The target is the site-specific recombinase XerD from Bacillota.

Target sequence: MFRQLVLDSGKARNYAIVTVLAYGGLRISETLNLKMTDINLVSREILIVDGKGDKSRTVFMGEKVKIALQSWLRERKEKEIDCEFLFPSNRNKRLDRTVVNRLFNTYSAKIGKDITPHDLRHFFCSNAIEKGMSIHEVANQAGHSNIHTTLLYTNPTKKEMLEKMNRL

Starting nanobody, numbered sequentially along the chain: QLQLVETGGGLVKPGGSLRLSCVVSGFTYSYDALAWVRQAPGKELEWVSSIFPFLDRTYYEDSVKGRFTISTDNAKNTLYLQMSSLKPEDTAVYYCAREDSGTGEFDYWGQGTQVTVSS

Structure prediction before any mutation:
């Protein structure tokens, strides 16, 4: 619902940001720091680099992320935006987190739910586990240095645990 | 006008090495990439590797990782593909191309150079 509302608004940049969070698992800070050269649509790779460039991880984009990025990159090229950042502000500068928070508040008000960038990243982790990704795979994609963070999404109910124990 | 001219193809034995060159003129947009794309006889085009020449950011197809190295020499306006541990499966016509940053598609192509890996 939230992604569809953003899509229907015709704001390709905002839709790509939301899709990267929900289906790429990136932190909002990582998303806003992405440069044009950190993604490649052919290889389906996204390079996430910390502020110093000493630590990095390569994560992958699925079809939903690729399509959303293509839509934004097409518009970006047509408008001749000259900015190193993948998701620039309207002034061709780094998009500020406060602007993003305001955008999320605007869309949240339209659907009557408070949705944040953090909620979308939580959705990624939960959805990925449900769709069969391993804890290790989710941790690598999301950048969880502590595997215990990923384990929060694997908390079985008593019923589920007993069923599994009975199958031993 | 963007122009791309490949050289360096040839016949090489399995396990051998070869370096392809692509002379690039008219490349001006810093966010576009340069790529190597190959076509084996009777097969579809296959992307091999890409580089963002001003940032040295490189990308490789899984089957060539560790064997092929893409690089540029900006002073000579030349794109390279260093190929090593060559296999018969690497036999193809190799093209250099521009990867358009707005679409992710290859919109300018060289004429290609033949690489044949055979004993």
């Amino acid at each position: 619902m939230f992604r569809q509302l953003v899509l229907d608004s015709g704001k390709a940049r905002n839709y790509a940001i939301v899709t990267v969070l929900a289906y790429g698992g990136l932190r909002i800070s990582e998303t806003l720091n992405l440069k044009m050269t950190d993604i490649n649509l052919v290889s389906r790779e996204i390079l996430i680099v910390d502020g110093k460039g000493d630590k990095s991880r390569t994560v992958f984009m699925g079809e939903k992320v690729k399509i959303a990025l293509q839509s934004w990159l097409r518009e970006r090229k047509e408008k001749e935006i000259d900015c190193e950042f993948l998701f620039p502000s309207n002034r061709n500068k780094r998009l500020d987190r406060t602007v993003v928070n305001r955008l999320f508040n605007t869309y949240s008000a339209k659907i009557g739910k408070d949705i944040t960038p953090h909620d979308l990243r939580h959705f990624f982790c939960s959805n990925a586990i449900e769709k069969g990704m391993s804890i290790h795979e989710v941790a690598n994609q999301a950048g969880h240095s502590n595997i215990h963070t990923t384990l929060l999404y694997t908390n079985p109910t008593k019923k589920e645990m007993l069923e599994k124990m009975n199958r031993l | 006008q963007l122009q791309l001219v490949e050289t360096g193809g040839g016949l090489v034995k399995p396990g051998g090495s070869l370096r392809l060159s692509c002379v690039v003129s008219g490349f001006t947009y810093s966010y576009d990439a340069l790529a190597w794309v190959r076509q084996a006889p009777g097969k579809e085009l296959e992307w091999v590797s890409s580089i963002f020449p001003f940032l040295d950011r490189t990308y490789y197809e899984d089957s060539v990782k560790g064997r092929f190295t893409i690089s540029t020499d900006n002073a000579k306006n030349t794109l390279y593909l260093q190929m090593s541990s060559l296999k018969p499966e690497d036999t193809a016509v190799y093209y250099c191309a521009r990867e358009d940053s707005g679409t992710g598609e290859f919109d300018y192509w060289g004429q290609g150079t033949q690489v044949t890996v055979s004993s």

All structures and outcomes described here come from computation, not from experiment.

The first mutant carries Arg57Met, in the binder's CDR2. The starting design cannot be placed reliably on the target, so Arg57 has no assignable partner. This variant is predicted to be a weaker binder than the start, which remains the running best. Its placement is also uncertain, leaving no contacts to explain the result.

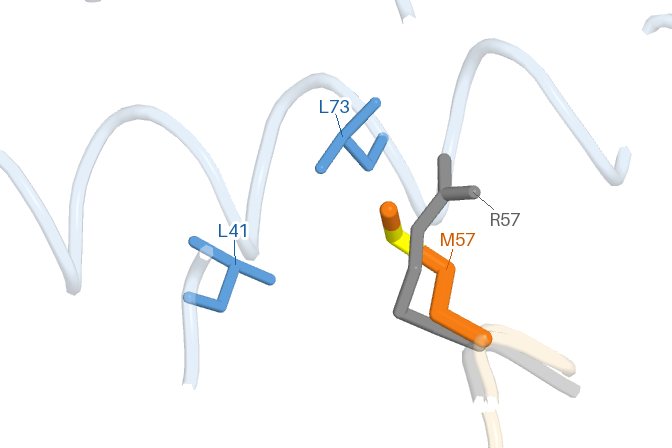
Arg57Met with the old binder laid onto the new pose, showing the old side chain in gray, the new in orange and target Leu41 and Leu73 in blue. These views use one predicted model apiece and draw its polar contacts as dashes; the description keeps to bonds found in a majority of the models.

Gly102Phe adds an aromatic ring to CDR3, at a glycine whose contacts are likewise undefined. One would expect this variant to bind more weakly than the running best. No dependable binding mode emerges, so the cause remains open.

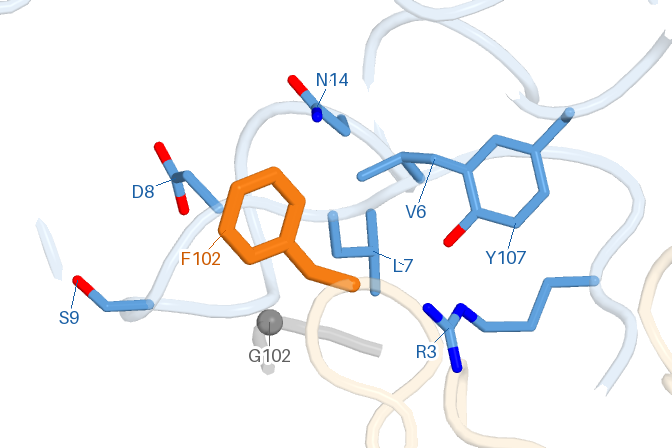
Gly102Phe in the new pose, with target residues including Val6, Leu7 and Tyr107.

Ser30Lys replaces a CDR1 serine, also without an assignable partner, with a long, positively charged side chain. The predicted affinity exceeds that of the running best, and the change is carried forward. The binder now takes a defined position, with Lys30 forming a salt bridge to Asp82 in a target loop. This charge pair probably helps settle its orientation.

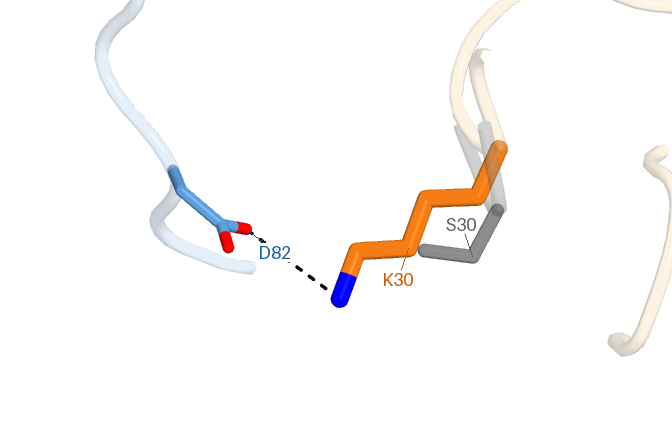
Ser30Lys with target Asp82.

Phe52Ile exchanges a CDR2 ring that rests against target Thr37 for a branched aliphatic group. In the model, this mutant greatly underperforms the running best and loses its defined placement. Both residues are hydrophobic, which suggests that the size or flat shape of the ring matters here.

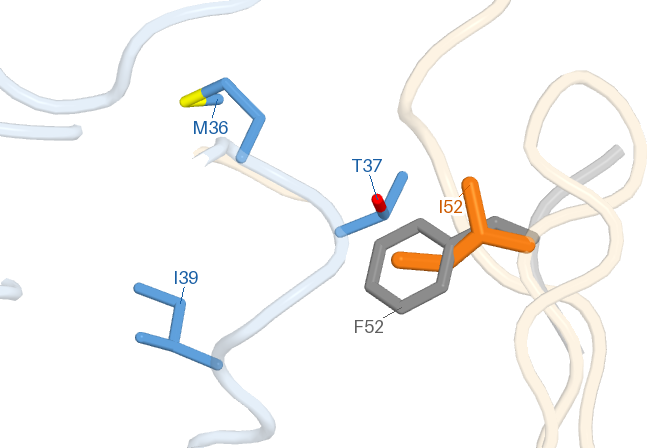
Phe52Ile laid onto the earlier pose, with target Met36, Thr37 and Ile39.

Glu99Ile makes a CDR3 residue nonpolar where it lies against target Val42. Given this change, the model would expect sharply diminished binding. The complex can no longer be modelled with confidence. Although valine seems a natural partner for isoleucine, the position may need a longer, unbranched chain with a polar tip.

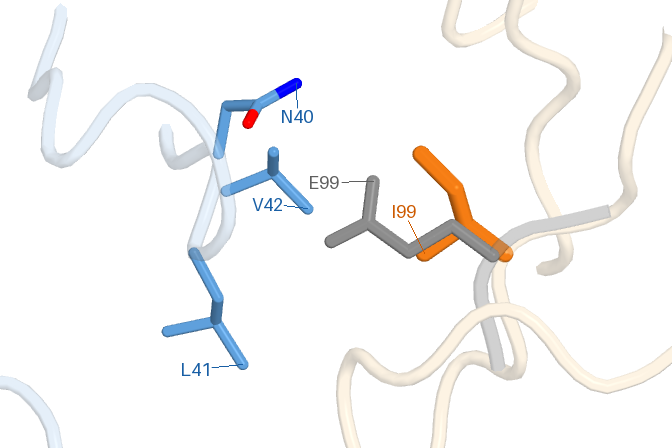
Glu99Ile laid onto the earlier pose, with target Asn40, Leu41 and Val42.

Tyr59Trp enlarges a CDR2 residue that hydrogen-bonds to the backbone of target Thr37, Asp38 and Ile39 and leans on Asn40 and Glu45. The variant is predicted to bind about as well as the running best, and tyrosine stays. Tryptophan keeps the bond to Thr37 and covers target Asp38, Ile39, Asn40, Glu45 and Leu47. Meanwhile, binder Arg57 leaves Leu47, and target Glu45 loses both its salt bridge to binder Lys65 and its unfavorable closeness to binder Asp62. The gains and losses plausibly cancel.

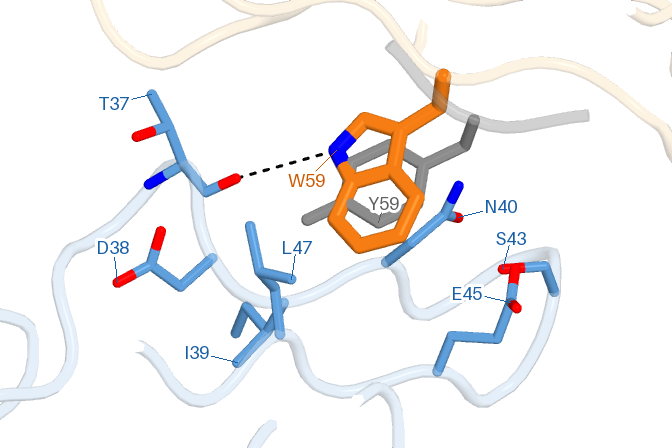
Tyr59Trp with target residues including Thr37, Asn40, Glu45 and Leu47.

Tyr31Val shortens a CDR1 residue that contacts target Met36 and Glu84 and hydrogen-bonds to the backbone of Cys83 and Glu84. One would expect this variant to bind far more weakly than the running best. It has no reliable position on the target, probably because valine lacks the reach and the hydroxyl group to link these two target segments.

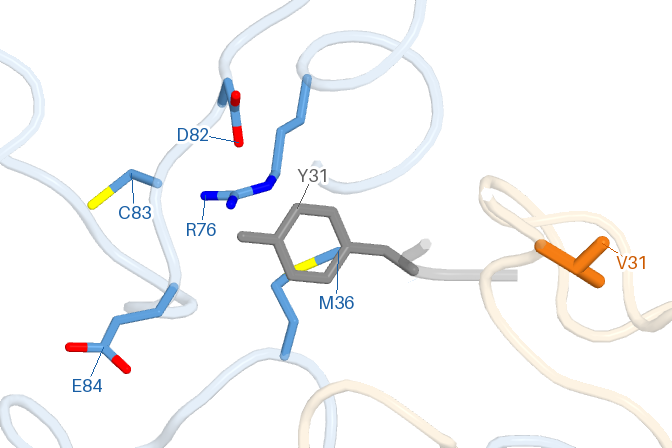
Tyr31Val laid onto the earlier pose, with target residues including Met36, Cys83 and Glu84.

Gly102Asn puts an amide where CDR3 now grazes Gln70, Leu73, Arg74 and Lys77 along a target helix. The computed affinity trails that of the running best by a wide margin. With the binding mode now uncertain, one can only infer that asparagine fits poorly beside the helix or disturbs the binder's loop.

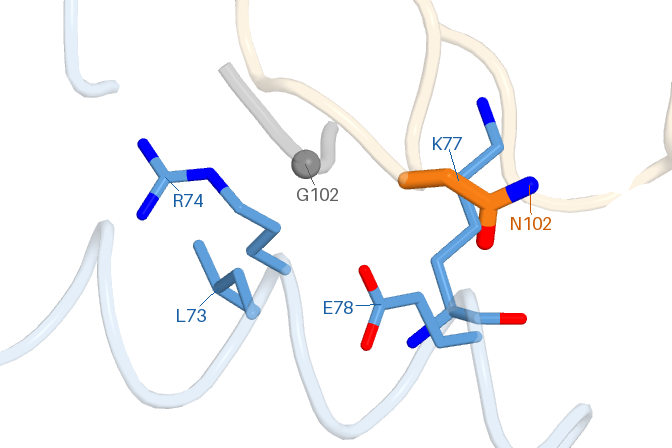
Gly102Asn laid onto the earlier pose, with target Leu73, Arg74, Lys77 and Glu78.

Leu55Tyr brings an aromatic ring to a CDR2 position in contact with target Thr37. This mutant outperforms the running best in predicted binding and takes its place. Tyr55 still lies against Thr37, while binder Glu99 gains a hydrogen bond to target Asn40 and binder Asp62 no longer sits near the like charge of target Glu45. The benefit may come from a small adjustment across the interface.

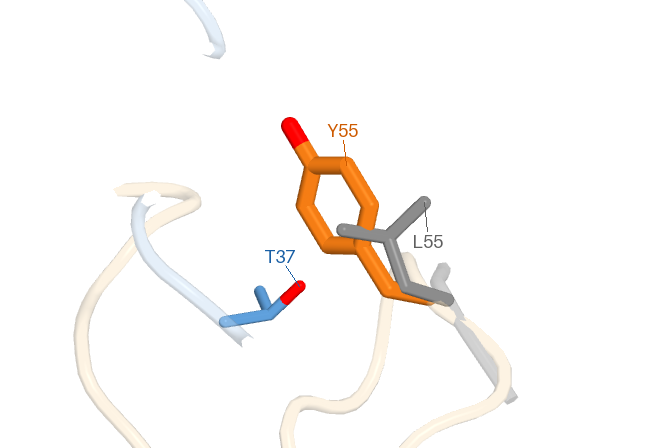
Leu55Tyr with target Thr37.

Gly102Thr places a small, branched side chain at the glycine that skims target Gln70, Leu73, Arg74 and Lys77. The model would expect essentially unaltered binding, and glycine is retained. Threonine nestles against Leu73, Arg74 and Lys77, but Lys77 loses its salt bridge to binder Asp100, along with its repulsive proximity to binder Arg98. These effects may offset one another. The site seems selective about side chains, although phenylalanine and asparagine were tried in earlier backgrounds.

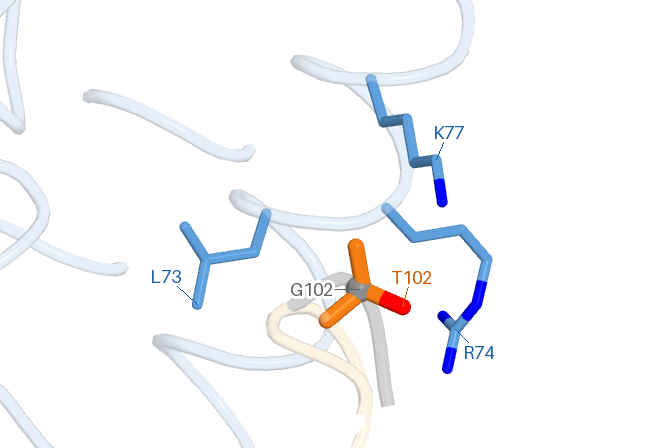
Gly102Thr with target Leu73, Arg74 and Lys77.

Ser101Gly removes a CDR3 side chain in only light contact with target Leu41, Leu73 and Lys77. In predicted binding, the variant is scarcely different from the running best, and it is not kept. Glycine brushes target Met36, Leu73 and Lys77. Binder Glu105 gains a salt bridge to target Arg74 and binder Tyr31 gains contact with Cys83, perhaps balancing the loss of binder Arg57's contact with Leu47 and binder Tyr59's bonds to the Asp38 and Ile39 backbone.

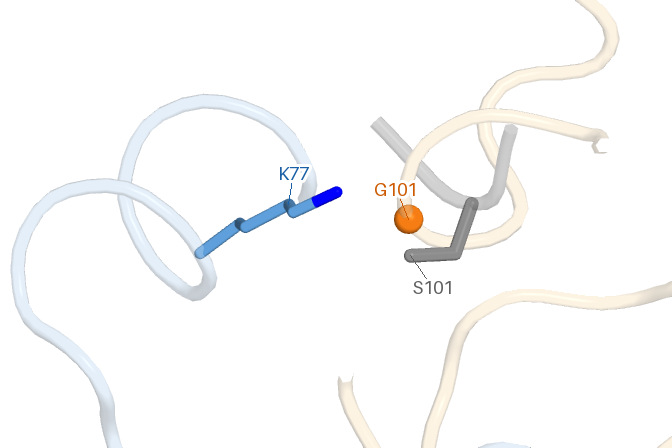
Ser101Gly with target Lys77.

Thr103Ala trims a CDR3 residue whose backbone hydrogen-bonds to target Gln70. One would expect this variant to bind more weakly than the running best. The bond survives, and binder Tyr31 even gains contact with target Glu84, so the contacts do not explain the decline.

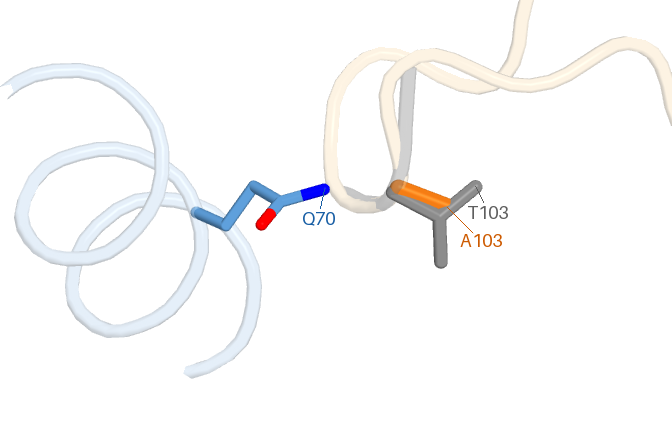
Thr103Ala with target Gln70.

Arg98Tyr removes a positive charge in CDR3 that sits close to the positive Lys77 of the target. The modelled affinity trails that of the running best. Tyrosine finds no consistent partner. Binder Tyr29 and Tyr31 gain contacts along the target loop from Ile81 to Glu84, but binder Glu99 loses hold of Asn40 and Val42, and binder Tyr59 loses its bond to the Asp38 backbone. Arginine may help position CDR3, a role that could outweigh the apparent repulsion.

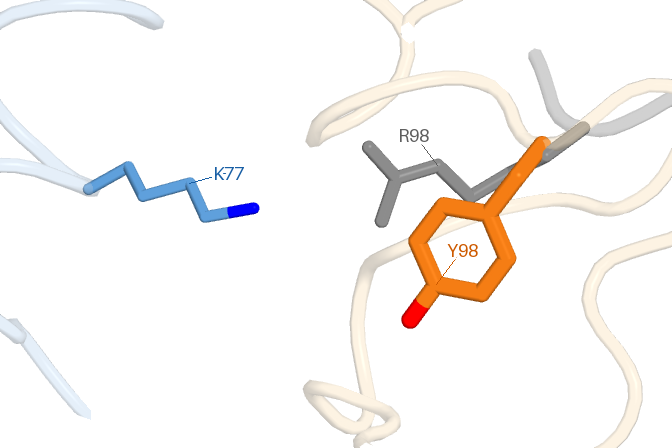
Arg98Tyr with target Lys77.

Phe52Ser substitutes a small polar group for the CDR2 ring on target Thr37. This mutant is predicted to fall far short of the running best. Serine hardly reaches Thr37, and binder Tyr59 gains contact with target Ser43 while losing its bond to the Asp38 backbone. Lost packing is the likely cost, and the isoleucine result suggests that a smaller hydrophobic group cannot restore it.

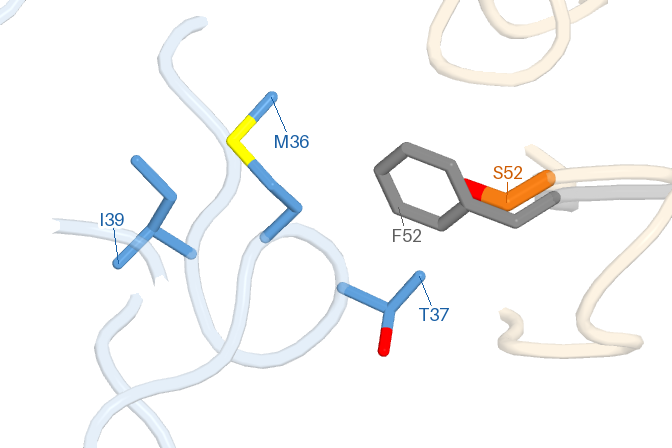
Phe52Ser with target Met36, Thr37 and Ile39.

Glu99Gln neutralizes the CDR3 residue that hydrogen-bonds to target Asn40 and lies against Val42. The model would expect improved binding, and this mutant becomes the running best. Glutamine makes the same contacts, so they alone do not account for the gain. Unlike isoleucine, it preserves glutamate's length and polar tip, and a neutral amide may be easier to withdraw from water than a carboxylate.

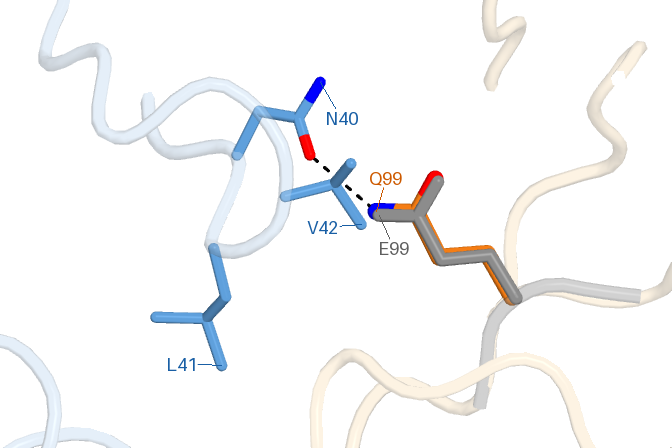
Glu99Gln with target Asn40, Leu41 and Val42.

Phe52Lys puts a flexible, charged chain in place of the ring that contacts target Thr37. The variant is predicted to be a much weaker binder than the running best. Its placement becomes uncertain. Taken with isoleucine and serine, lysine points to a need for a broad aromatic surface here.

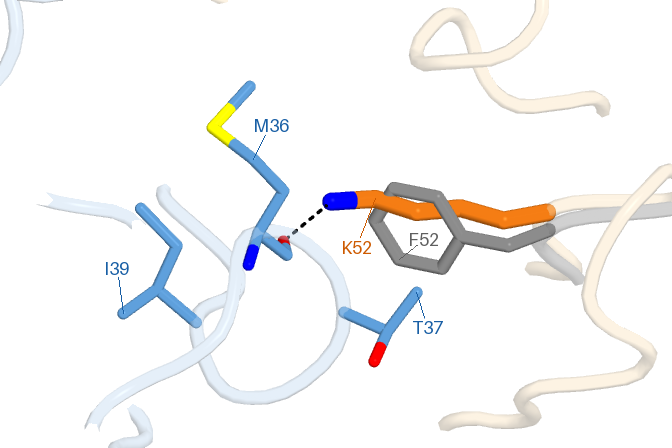
Phe52Lys with target Met36, Thr37 and Ile39.

Tyr59Arg replaces the CDR2 tyrosine that now bonds to the backbone of target Thr37 and rests on Asn40 and Glu45. One would expect far weaker binding than with the running best. Arginine hydrogen-bonds to Thr37, contacts Leu47 and forms a salt bridge with Asp38, but leaves Asn40 and Glu45. Binder Lys30 loses target Asp82, binder Tyr31 loses Met36 and Cys83, and binder Arg57 approaches the like charge of target Lys35. Attractive local contacts appear to draw the binder out of an alignment that either aromatic residue supports.

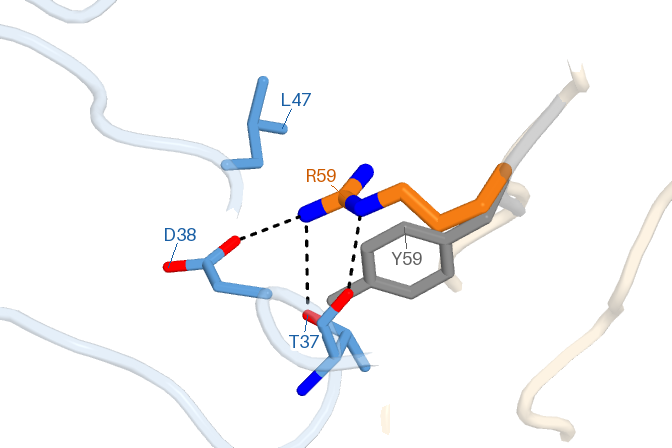
Tyr59Arg in the new pose, with target Thr37, Asp38 and Leu47.

Thr103Tyr enlarges the CDR3 residue that bonds through its backbone to target Gln70. The predicted affinity roughly equals that of the running best, so threonine stays. Tyrosine keeps the bond and adds contact with target Arg74, to no evident benefit. Since alanine fares worse, some side-chain bulk may help support the loop.

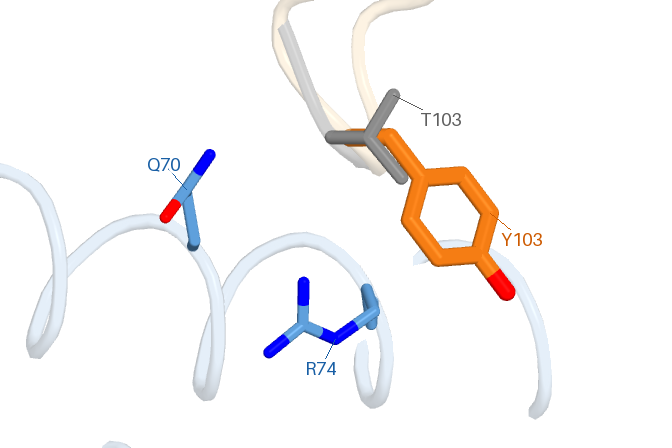
Thr103Tyr with target Gln70 and Arg74.

The best design overall combines Ser30Lys, Leu55Tyr and Glu99Gln. It is predicted to bind far better than the start, and its interface is modelled with moderate confidence.

Final sequence: QLQLVETGGGLVKPGGSLRLSCVVSGFTYKYDALAWVRQAPGKELEWVSSIFPFYDRTYYEDSVKGRFTISTDNAKNTLYLQMSSLKPEDTAVYYCARQDSGTGEFDYWGQGTQVTVSS

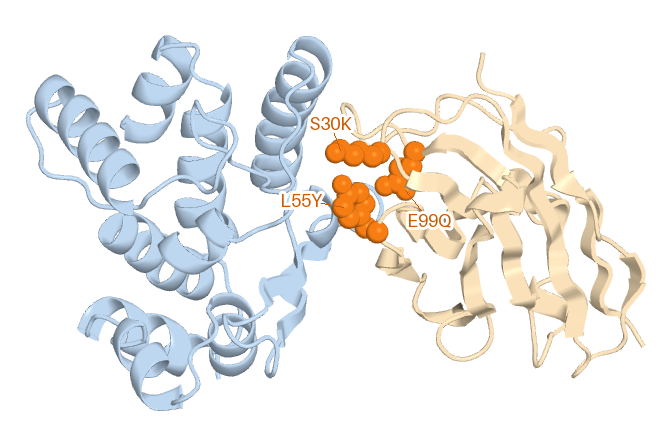
The final complex, with the target in pale blue, the binder in pale orange and binder Lys30, Tyr55 and Gln99 as orange spheres.

Against this target, the predictions favor aromatic side chains at binder positions 52, 55 and 59, gathered around target Thr37: phenylalanine at 52, tyrosine at 55, and tyrosine or tryptophan at 59. Beside them, binder Arg57 pairs with target Asp38. In CDR1 they favor lysine at 30, opposite target Asp82, and tyrosine at 31, reaching the backbone of the same loop. In CDR3 they favor a long, neutral, polar residue, glutamine, at 99 against target Asn40 and Val42. Binder Trp47 and Phe106 also cover Val42, and binder Asp32 and Asp100 pair with target Lys77, though no mutant tests these four.

Glycine at binder position 101, threonine at 102 and tyrosine at 103 are each tolerated without predicted gain. The predictions argue against giving up the rings at 31, 52 or 59, and against isoleucine at 99, asparagine or phenylalanine at 102, alanine at 103, methionine at 57 and tyrosine at 98. They also disfavor adding a salt bridge or relieving a repulsion when the price is established contacts elsewhere.